# Reading a minibinder's interface with a DUF4123 protein

The target was a DUF4123 domain-containing protein from Pedobacter. Its binding site lay across a set of beta strands and an adjoining loop, where hydrophobic side chains sat among charged ones.

Target sequence: MIELDYFFPTPGGADRVIQLIQFELQEPWRLVEGDKLLGNIAKLRGEWRQVLGESLPAALVSGAGTFIDRQHYHALPAEIMARWPKLIEQVVMRSDSEFMVVCSAQVSFRTFEQIFSKYVVSLLQDEWPVTFRVYNHNFSEDFIFRAKGKKRKDYYGASLRW

The starting design was a helical minibinder of 93 residues: MSDEEYERERLEDRVEGMLVVLEVQFFQFMLELTEFEGFDPEEVRMLKKFFIRFIDIVKKEEDLEAKEEKLREGLSILRKAIEKLRKEKEESQ

Predicted complex (target, then binder):
């Protein structure tokens, strides 16, 4: 679950405080003000759109969406998918330090373990430890890989290839 | 820890993993269905109800091996449904 506080500007000065909540990665984001659910938004074909709830101001939908796009840990599953689009079926962020990865049917799981463990560190931008729980397509095998994302320290190491 | 306890722990972890992935892929599927107008609305509604009920049944299953079996089947069905939806979207362009 990811929670963000978005300060939505209003005409006349006072910002509204909108909580942006994604329960699971790739689900629509809940917009909450106080204890009231205003609606849900998702990014569809490159545009942020409201998918549930009473019609919200377009500026709120687009502003909240832009704020979400800037969040690093929101981007990591997409970056992992983009790095190995034919080898990975799904990435799920369980927390800001724990991710699930499900391989596609057409990959050798042992080969994937070697590739993933060697190169995923290059996608980590912060120094916090991250745990990857990785499953083959039919969930008959798994491995756990713990990584520490510090690209500057790893710049001359195994995470970069020239 | 006995070999049987270790193997049961691994199975429990994989079963939980399958359930998480099933729910995520179901939400993704429903999102993509909302954007696509090429299917009969009644068929879409019935498919949605099927998966919602299926997930509820699986979550209540207490026999780990039965739960695993249901999840494997459900995930297979959902994956095929997602692939079919994406092919229909490409062909409608």
């Amino acid at each position: 679950m990811i929670e963000l506080d978005y300060f939505f500007p209003t005409p006349g000065g006072a910002d509204r405080v909108i909580q942006l909540i994604q329960f699971e990665l790739q689900e629509p984001w809940r917009l909450v003000e106080g204890d009231k659910l205003l609606g849900n938004i998702a990014k569809l074909r490159g545009e942020w759109r409201q998918v549930l709830g009473e019609s919200l101001p377009a500026a709120l939908v687009s502003g909240a969406g832009t704020f979400i796009d800037r969040q690093h840990y929101h981007a990591l599953p997409a970056e992992i998918m983009a790095r190995w689009p034919k080898l990975i079926e799904q990435v799920v962020m369980r927390s800001d330090s724990e991710f699930m990865v499900v391989c596609s049917a057409q990959v050798s799981f042992r080969t994937f373990e070697q590739i993933f463990s060697k190169y995923v560190v290059s996608l980590l931008q912060d120094e916090w430890p991250v745990t990857f729980r990785v499953y083959n397509h039919n969930f008959s095998e798994d491995f756990i890989f713990r990584a520490k994302g510090k690209k500057r320290k790893d710049y001359y190491g195994a995470s970069l290839r020239w | 820890m006995s070999d049987e306890e270790y193997e049961r722990e691994r199975l429990e972890d994989r079963v939980e993993g399958m359930l998480v992935v099933l729910e995520v892929q179901f939400f993704q599927f429903m999102l993509e269905l909302t954007e696509f107008e090429g299917f009969d609305p009644e068929e879409v509604r019935m498919l949605k109800k099927f998966f919602i009920r299926f997930i509820d049944i699986v979550k209540k299953e207490e026999d780990l091996e039965a739960k695993e079996e249901k999840l494997r089947e459900g995930l297979s069905i959902l994956r095929k449904a997602i692939e079919k939806l994406r092919k229909e979207k490409e062909e409608s362009q």

Every structure here was computed, and every verdict on binding was a prediction drawn from a modelled interface, not a measurement.

At the start, the binder's helix 1 laid Val20 and Val24 against the target's strands, while its Arg10 and Arg14 formed salt bridges with target Asp142. Met18 and Val21, with Leu75 of helix 3, gathered around the target's loop residue Phe139. A script chose the mutations, making each design from the running best. Below, target residues are always labelled as such, and all others belong to the binder.

## Helix 1 beside target Glu89

The variant with Gln25 to Tyr in helix 1 and Lys67 to Gln in helix 3 was a keeper, predicted to bind better than the start. Gln25 had hydrogen-bonded to target Glu89. Tyrosine kept that bond and also packed against target Glu89 and Gln90, while nearby Gln28 gained a hydrogen bond to target Gln90. Position 67 made no lasting contact in either form, so the aromatic ring was the likelier contributor, though it was not tested alone. Both mutations were carried forward.

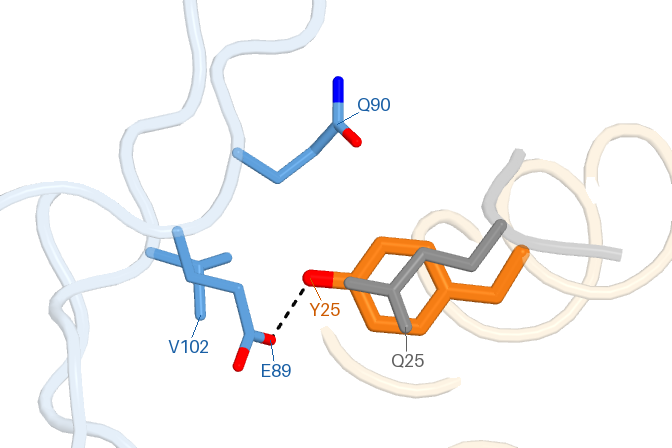
Gln25 to Tyr near target Glu89, Gln90 and Val102, with the old side chain gray, the new one orange and target residues blue. Only one of the repeated predictions is pictured each time, with dashes for its possible hydrogen bonds; some don't hold up in repeat predictions, and the text doesn't count them.

## Around the target's Phe139 loop

The design with Arg14 to Val in helix 1 and Arg79 to His in helix 3 looked like a far worse binder than the running best in the prediction. Arg14 had lain along target Tyr135 and the loop, bonding to the backbone of target Phe139 and pairing with target Asp142. Arg79 had paired with target Glu89 and bonded to the backbone of target His137. The variant could not be placed reliably on the target, plausibly because neither replacement offered arginine's reach or dependable charge.

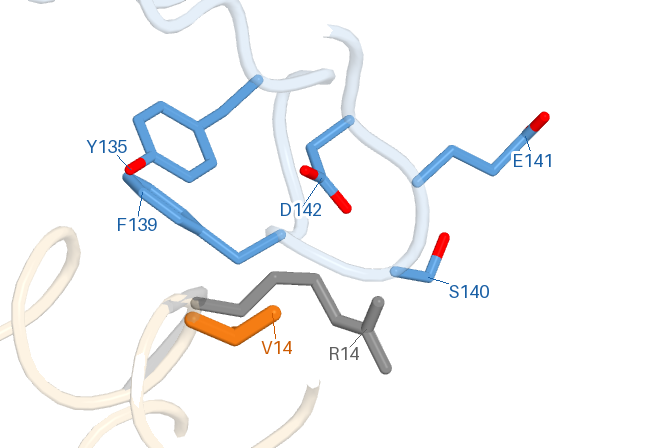
Arg14 to Val, laid onto the earlier design's pose, with target Tyr135 and Phe139 through Asp142.

Arg14 to Met and Met18 to Leu, a turn apart on helix 1, appeared to impair predicted binding severely. Leu18 still rested on target Phe139, and Met14 retained much of arginine's packing, but the salt bridge to target Asp142 and the hydrogen bond to the loop were gone. This suggested that a long nonpolar chain was insufficient at position 14, although leucine's different shape could also have mattered.

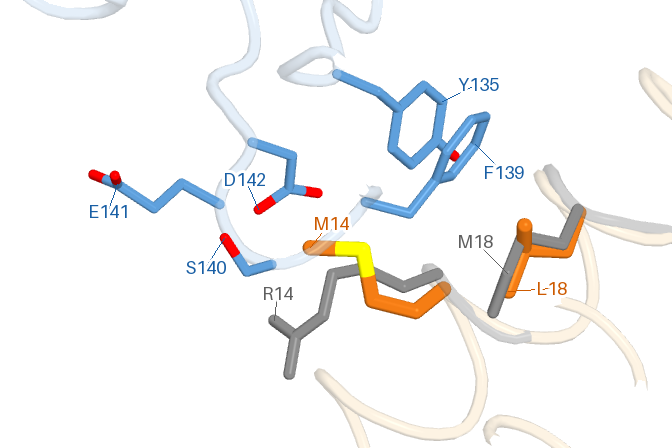
Arg14 to Met and Met18 to Leu near target Tyr135, Phe139 and Asp142, with the old binder laid onto the new pose.

With Met18 to Lys and Val24 to Met, both in helix 1, the modelled association seemed to deteriorate sharply. Met18 had touched target Phe139, and Val24 target Val92. No trustworthy pose emerged to show what replaced those contacts. Burying a charge beside the aromatic ring could have been costly, as could fitting a longer side chain against the strand.

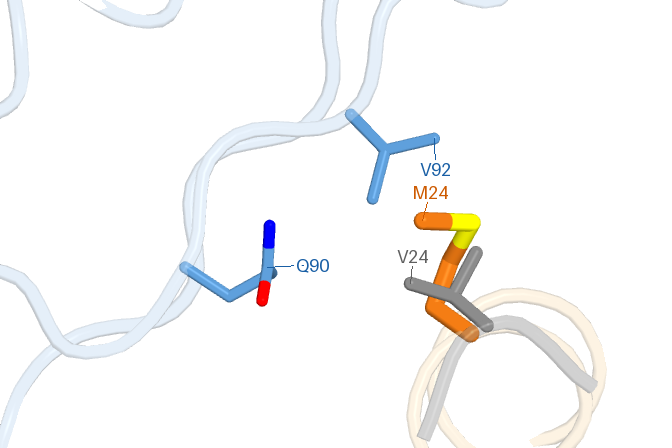
Val24 to Met, laid onto the earlier design's pose, beside target Gln90 and Val92.

The variant with Val21 to Ile in helix 1 and Arg79 to Gln was dropped, with far worse predicted binding. Isoleucine reached beyond target Phe139 to target Met100, Val102 and Tyr135. Glutamine kept the bond to the backbone of target His137, but offered target Glu89 only a hydrogen bond in place of a salt bridge. Arg14 also lost its hold on target Phe139 and Ser140. The extra packing may have failed to repay these losses, or may itself have shifted the helix.

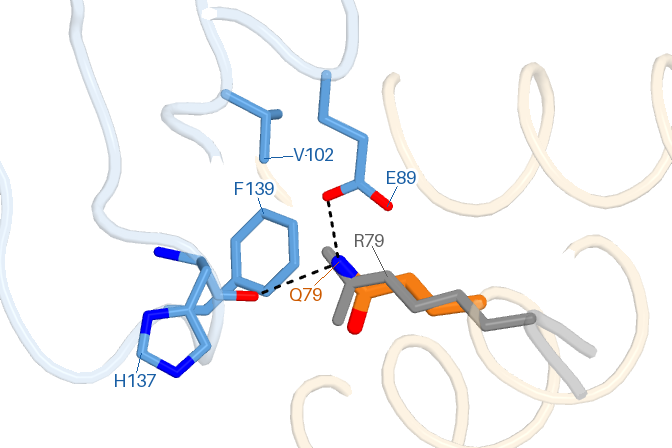
Arg79 to Gln with target Glu89, Val102, His137 and Phe139.

The design with Arg10 to Asn, early in helix 1, and Arg79 to Met looked like a much weaker binder when modelled. Asn10 hydrogen-bonded to target Arg133, removing a close approach of like charges but giving up the salt bridge to target Asp142. Met79 merely grazed target Glu89, His137 and Phe139, and Arg14 again lost loop contacts. Every replacement of Arg79 had accompanied a large setback, which pointed to a need for its charge, though each came with another mutation.

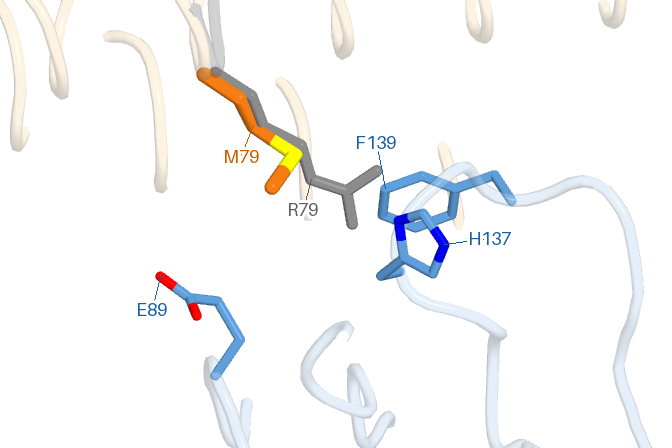
Arg79 to Met near target Glu89, His137 and Phe139, with the old binder laid onto the new pose.

## Helix 1 opposite target Arg94, Arg133 and Asp142

Glu16 to Gln and Gly17 to Asp appeared to impair predicted binding. Position 16 lost its salt bridge to target Arg94. Where glycine had only brushed the surface, aspartate paired with target Arg94 and Arg133, packed against target Met100 and Tyr135, and hydrogen-bonded to that tyrosine. These contacts looked attractive, but Arg14 lost its bond to the loop backbone. One reading was that glycine let the helix sit close without the cost of stripping water from a carboxylate.

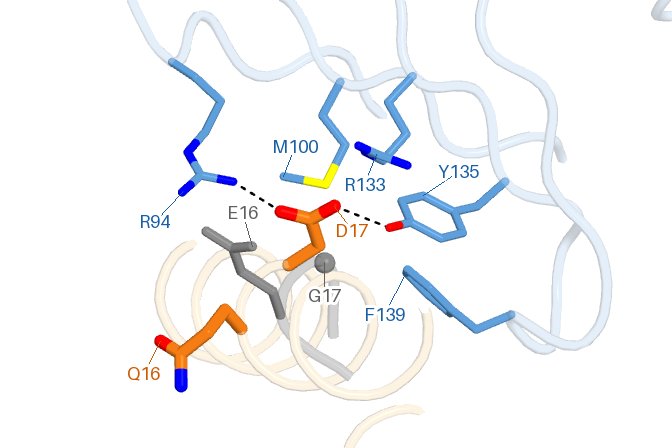
Gly17 to Asp and Glu16 to Gln with target Arg94, Met100, Arg133, Tyr135 and Phe139.

With Asp13 to Glu and Val21 to Ala, the computed association seemed to deteriorate greatly. Asp13 had paired with target Arg133 while lying near the like-charged target Asp142, and Val21 had leaned on target Phe139. The variant's position on the target was uncertain. Glutamate preserved the charge whereas alanine removed hydrophobic bulk, so a gap beside the target's ring was a reasonable but unproven explanation.

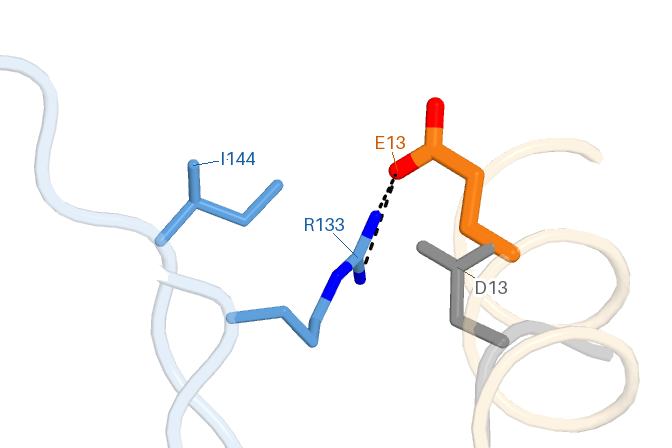
Asp13 to Glu beside target Arg133 and Ile144.

The variant with Arg14 to Asn and Gln28 to His, farther along helix 1, was discarded as a far worse predicted binder. Gln28 had bonded to target Gln90, and Arg14 had stretched across the loop to target Asp142. No dependable arrangement was found for this design either. Short, neutral asparagine probably could not stand in for arginine, in keeping with the valine and methionine designs.

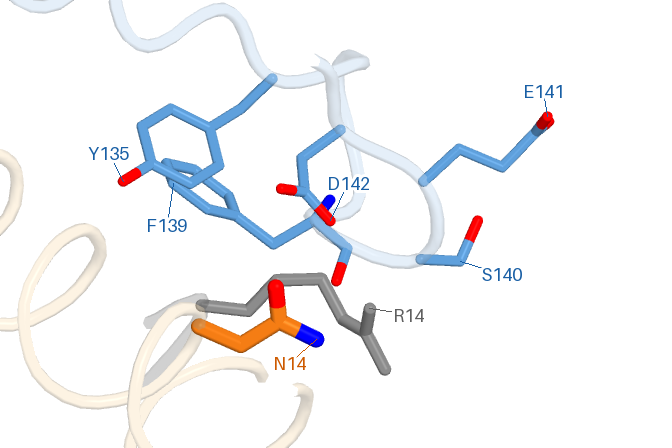
Arg14 to Asn, laid onto the earlier design's pose, with target Tyr135 and Phe139 through Asp142.

## Polar positions on helices 1 and 3

The design with Glu16 to Gln and, in helix 3, Arg72 to Gln looked like neither a better nor a worse binder in the prediction. Gln72 still bonded to the backbone of target Asn138, but no longer to that of target Phe139. The salt bridges from Glu16 to target Arg94 and from Asp13 to target Arg133 also disappeared, apparently at little cost. The running best stayed unchanged, but the tolerance of Gln16 here suggested that Asp17 had caused the earlier decline.

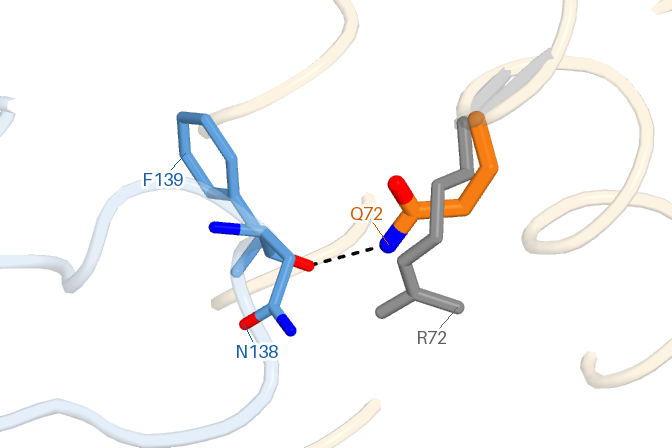
Arg72 to Gln near target Asn138 and Phe139, with the old binder laid onto the new pose.

Glu16 to Asp and Gln28 to Arg appeared to have no real effect on predicted binding. The shorter acid still paired with target Arg94, and arginine took over glutamine's hydrogen bond to target Gln90. Each seemed to do its predecessor's job, and neither was kept.

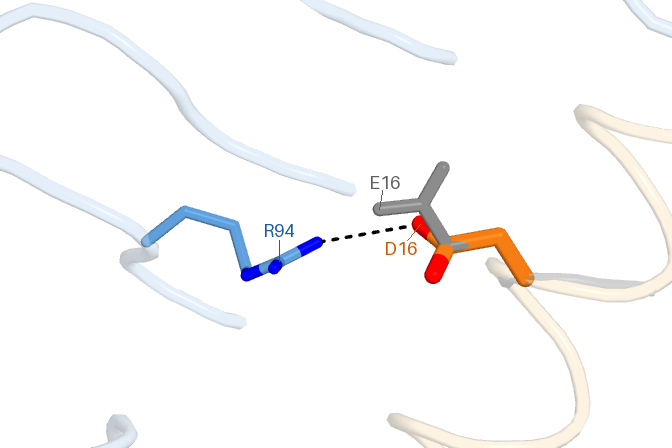
Glu16 to Asp beside target Arg94, with the old binder laid onto the new pose.

With Glu23 to Arg in helix 1 and Glu68 to Tyr in helix 3, the modelled association seemed to improve. Glu68 had scarcely reached target Phe139, whereas tyrosine packed against it and hydrogen-bonded to its backbone. Arg14 moved its bond to the backbone of target Ser140, and Arg72 gave up its bond to target Phe139. Position 23 had no persistent contact before or after, so the gain more plausibly came from tyrosine, whose ring and hydroxyl suited a loop offering both an aromatic side chain and accessible backbone. This became the running best.

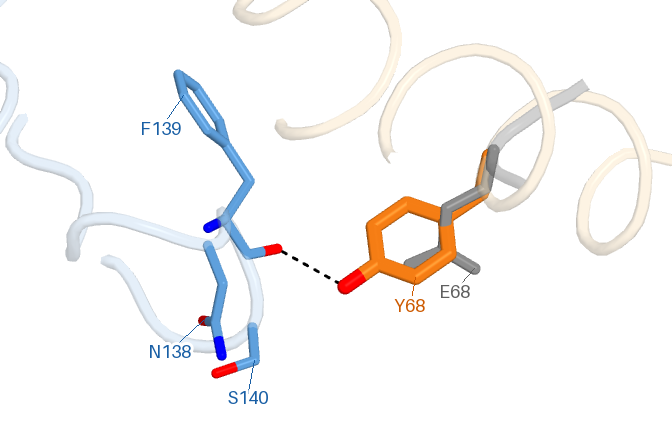
Glu68 to Tyr with target Asn138, Phe139 and Ser140.

## Along the target's strands

The variant with Gln28 to Tyr and, in helix 2, Ile52 to Asn brought no predicted gain or loss and was set aside. In the new running best, Gln28 only skimmed target Gln90, and tyrosine did no more. Position 52 formed no stable contact in either version, consistent with the unchanged outcome.

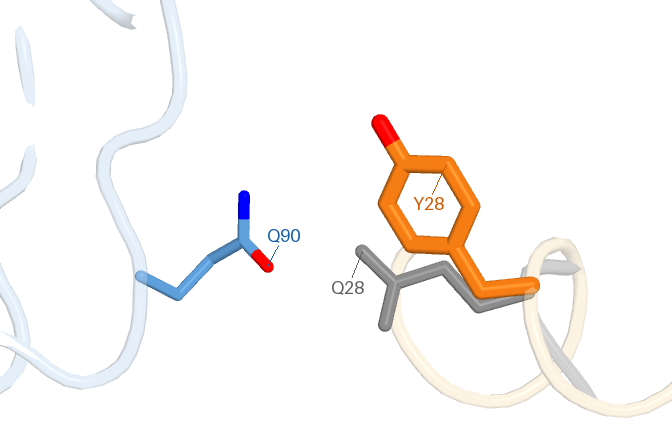
Gln28 to Tyr beside target Gln90.

The design with Tyr25 to Arg and Leu75 to Ile looked like a far poorer binder when modelled. Arg25 formed a salt bridge with target Glu89 and still touched target Gln90, but lost tyrosine's packing on the glutamate. Ile75, like leucine, lay against target Phe139. These contacts did not explain so large a fall, although losing the ring or altering the branching at position 75 might have spoiled the fit.

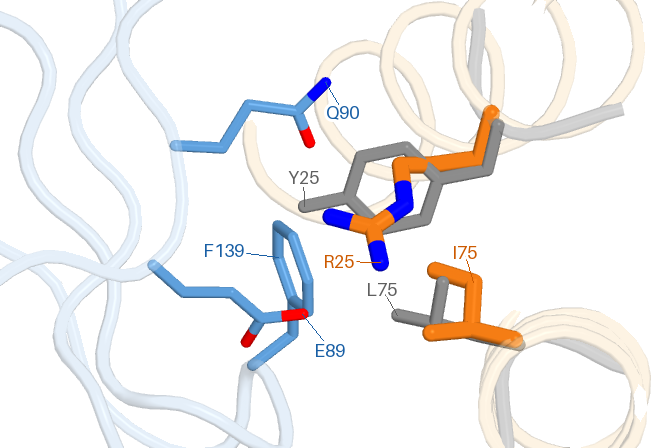
Tyr25 to Arg and Leu75 to Ile near target Glu89, Gln90 and Phe139, with the old binder laid onto the new pose.

Gly17 to Glu and Val20 to Ile in helix 1 appeared to impair predicted binding greatly. Like aspartate before it, Glu17 paired with target Arg94 and Arg133 and engaged target Met100 and Tyr135. Ile20 kept valine's contact with target Met100 and added target Arg94. Both acids at position 17 had thus added contacts in designs that fared worse. The space probably suited glycine better, though isoleucine could have shared the blame here.

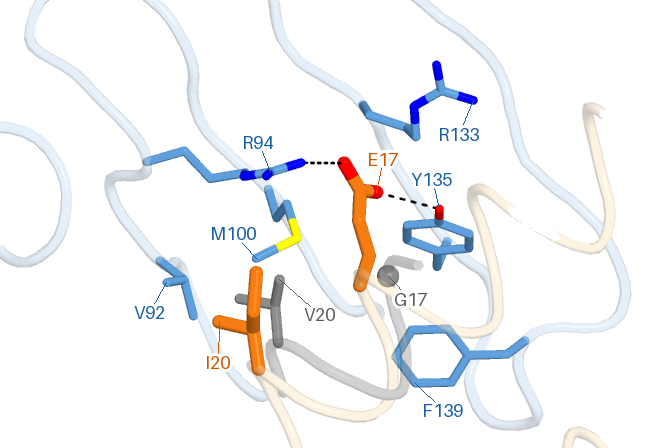
Gly17 to Glu and Val20 to Ile with target Val92, Arg94, Met100, Arg133, Tyr135 and Phe139.

## Toward either end of helix 1

With Leu31 to Phe, late in helix 1, and Ile52 to Asn, the computed association seemed to hold. Neither position engaged the target steadily before or after, so the new ring apparently had nothing to contribute in this setting. The mutations were not carried forward.

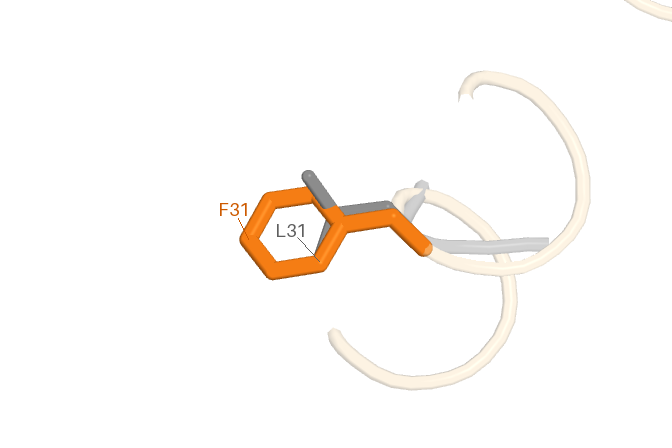
Leu31 to Phe, with no target residue close enough to be drawn.

The variant with Asp13 to Glu and Gln28 to Tyr showed no gain and no loss in predicted binding, leaving the running best in place. Glu13 kept the salt bridge to target Arg133 and packed against target Tyr135, while Arg14 lost its packing there and Glu16 its pairing with target Arg94. Tyr28 again hardly met target Gln90. That glutamate was tolerated at position 13 strengthened the suspicion that Val21 to Ala had driven the earlier loss.

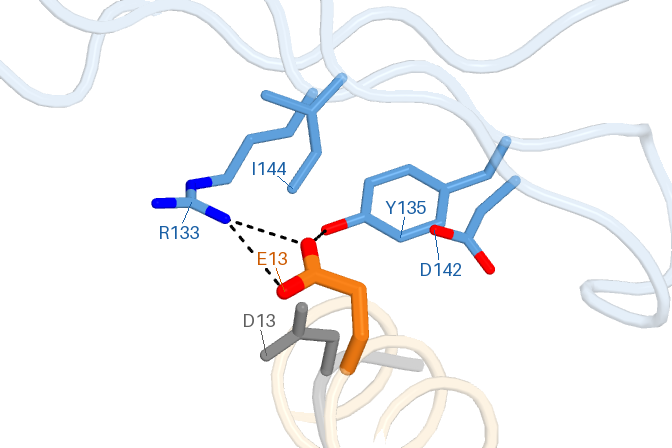
Asp13 to Glu with target Arg133, Tyr135, Asp142 and Ile144.

The design with Phe27 to Leu and Leu31 to Phe, a turn apart on helix 1, looked like a better binder than the running best in the prediction. Neither original residue had held a contact. Now Phe31 packed against target Phe23, Arg30 and Leu37, while Leu27 lightly touched target Glu3, Ile21 and Phe23. Arg23 gained a salt bridge to target Glu3, despite approaching the like-charged target Arg94, and Val24 reached target Met1. Since Phe31 had found no partner while Phe27 was present, the smaller leucine may have let this end of the helix settle onto the target. Both mutations were kept.

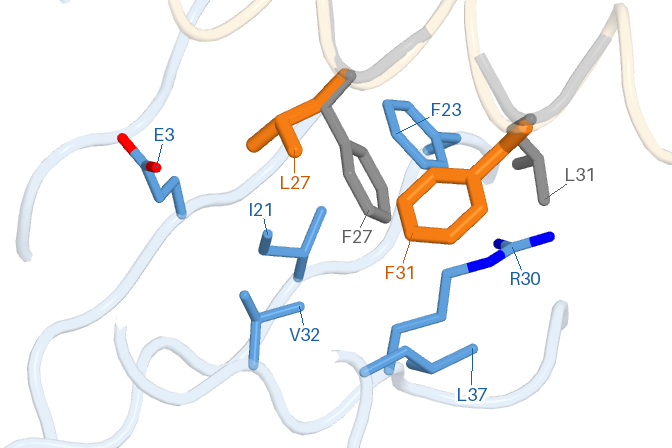
Leu31 to Phe and Phe27 to Leu near target Glu3, Ile21, Phe23, Arg30, Val32 and Leu37, with the old binder laid onto the new pose.

## What the target wants from a binder

That last design was the overall best, predicted to bind far better than the start, with a confidently modelled interface. It carried Glu23 to Arg, Gln25 to Tyr, Phe27 to Leu, Leu31 to Phe, Lys67 to Gln and Glu68 to Tyr.

Final sequence: MSDEEYERERLEDRVEGMLVVLRVYFLQFMFELTEFEGFDPEEVRMLKKFFIRFIDIVKKEEDLEAQYEKLREGLSILRKAIEKLRKEKEESQ

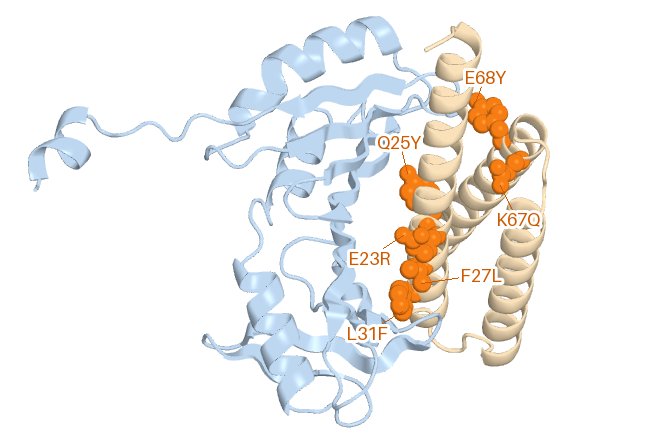
The whole final complex, with the target pale blue, the binder pale orange and the side chains that differ from the start as orange spheres.

The predictions favored long, positive side chains on either side of the target's loop: Arg14 facing target Asp142, and Arg79 facing target Glu89 and His137. Between them, they favored a hydrophobic cradle of Met18, Val21 and Leu75 around target Phe139, extended by Tyr68. Along the strands, the best design retained compact valines at positions 20 and 24 and used Tyr25 for both packing and hydrogen bonding. Phe31, accompanied by the smaller Leu27, covered the patch around target Phe23.

Positions 13, 16, 28 and 72 tolerated the substitutions tried in at least some pairings. The predictions disfavored designs that removed either key arginine, put an acid in place of Gly17, exchanged Tyr25 for arginine, or charged or reshaped the cradle. Because mutations came in pairs, these preferences remained inferences. Taken together, they favored preserving the fit around the loop and adding aromatic packing at its margins and along the strands, over simply adding salt bridges.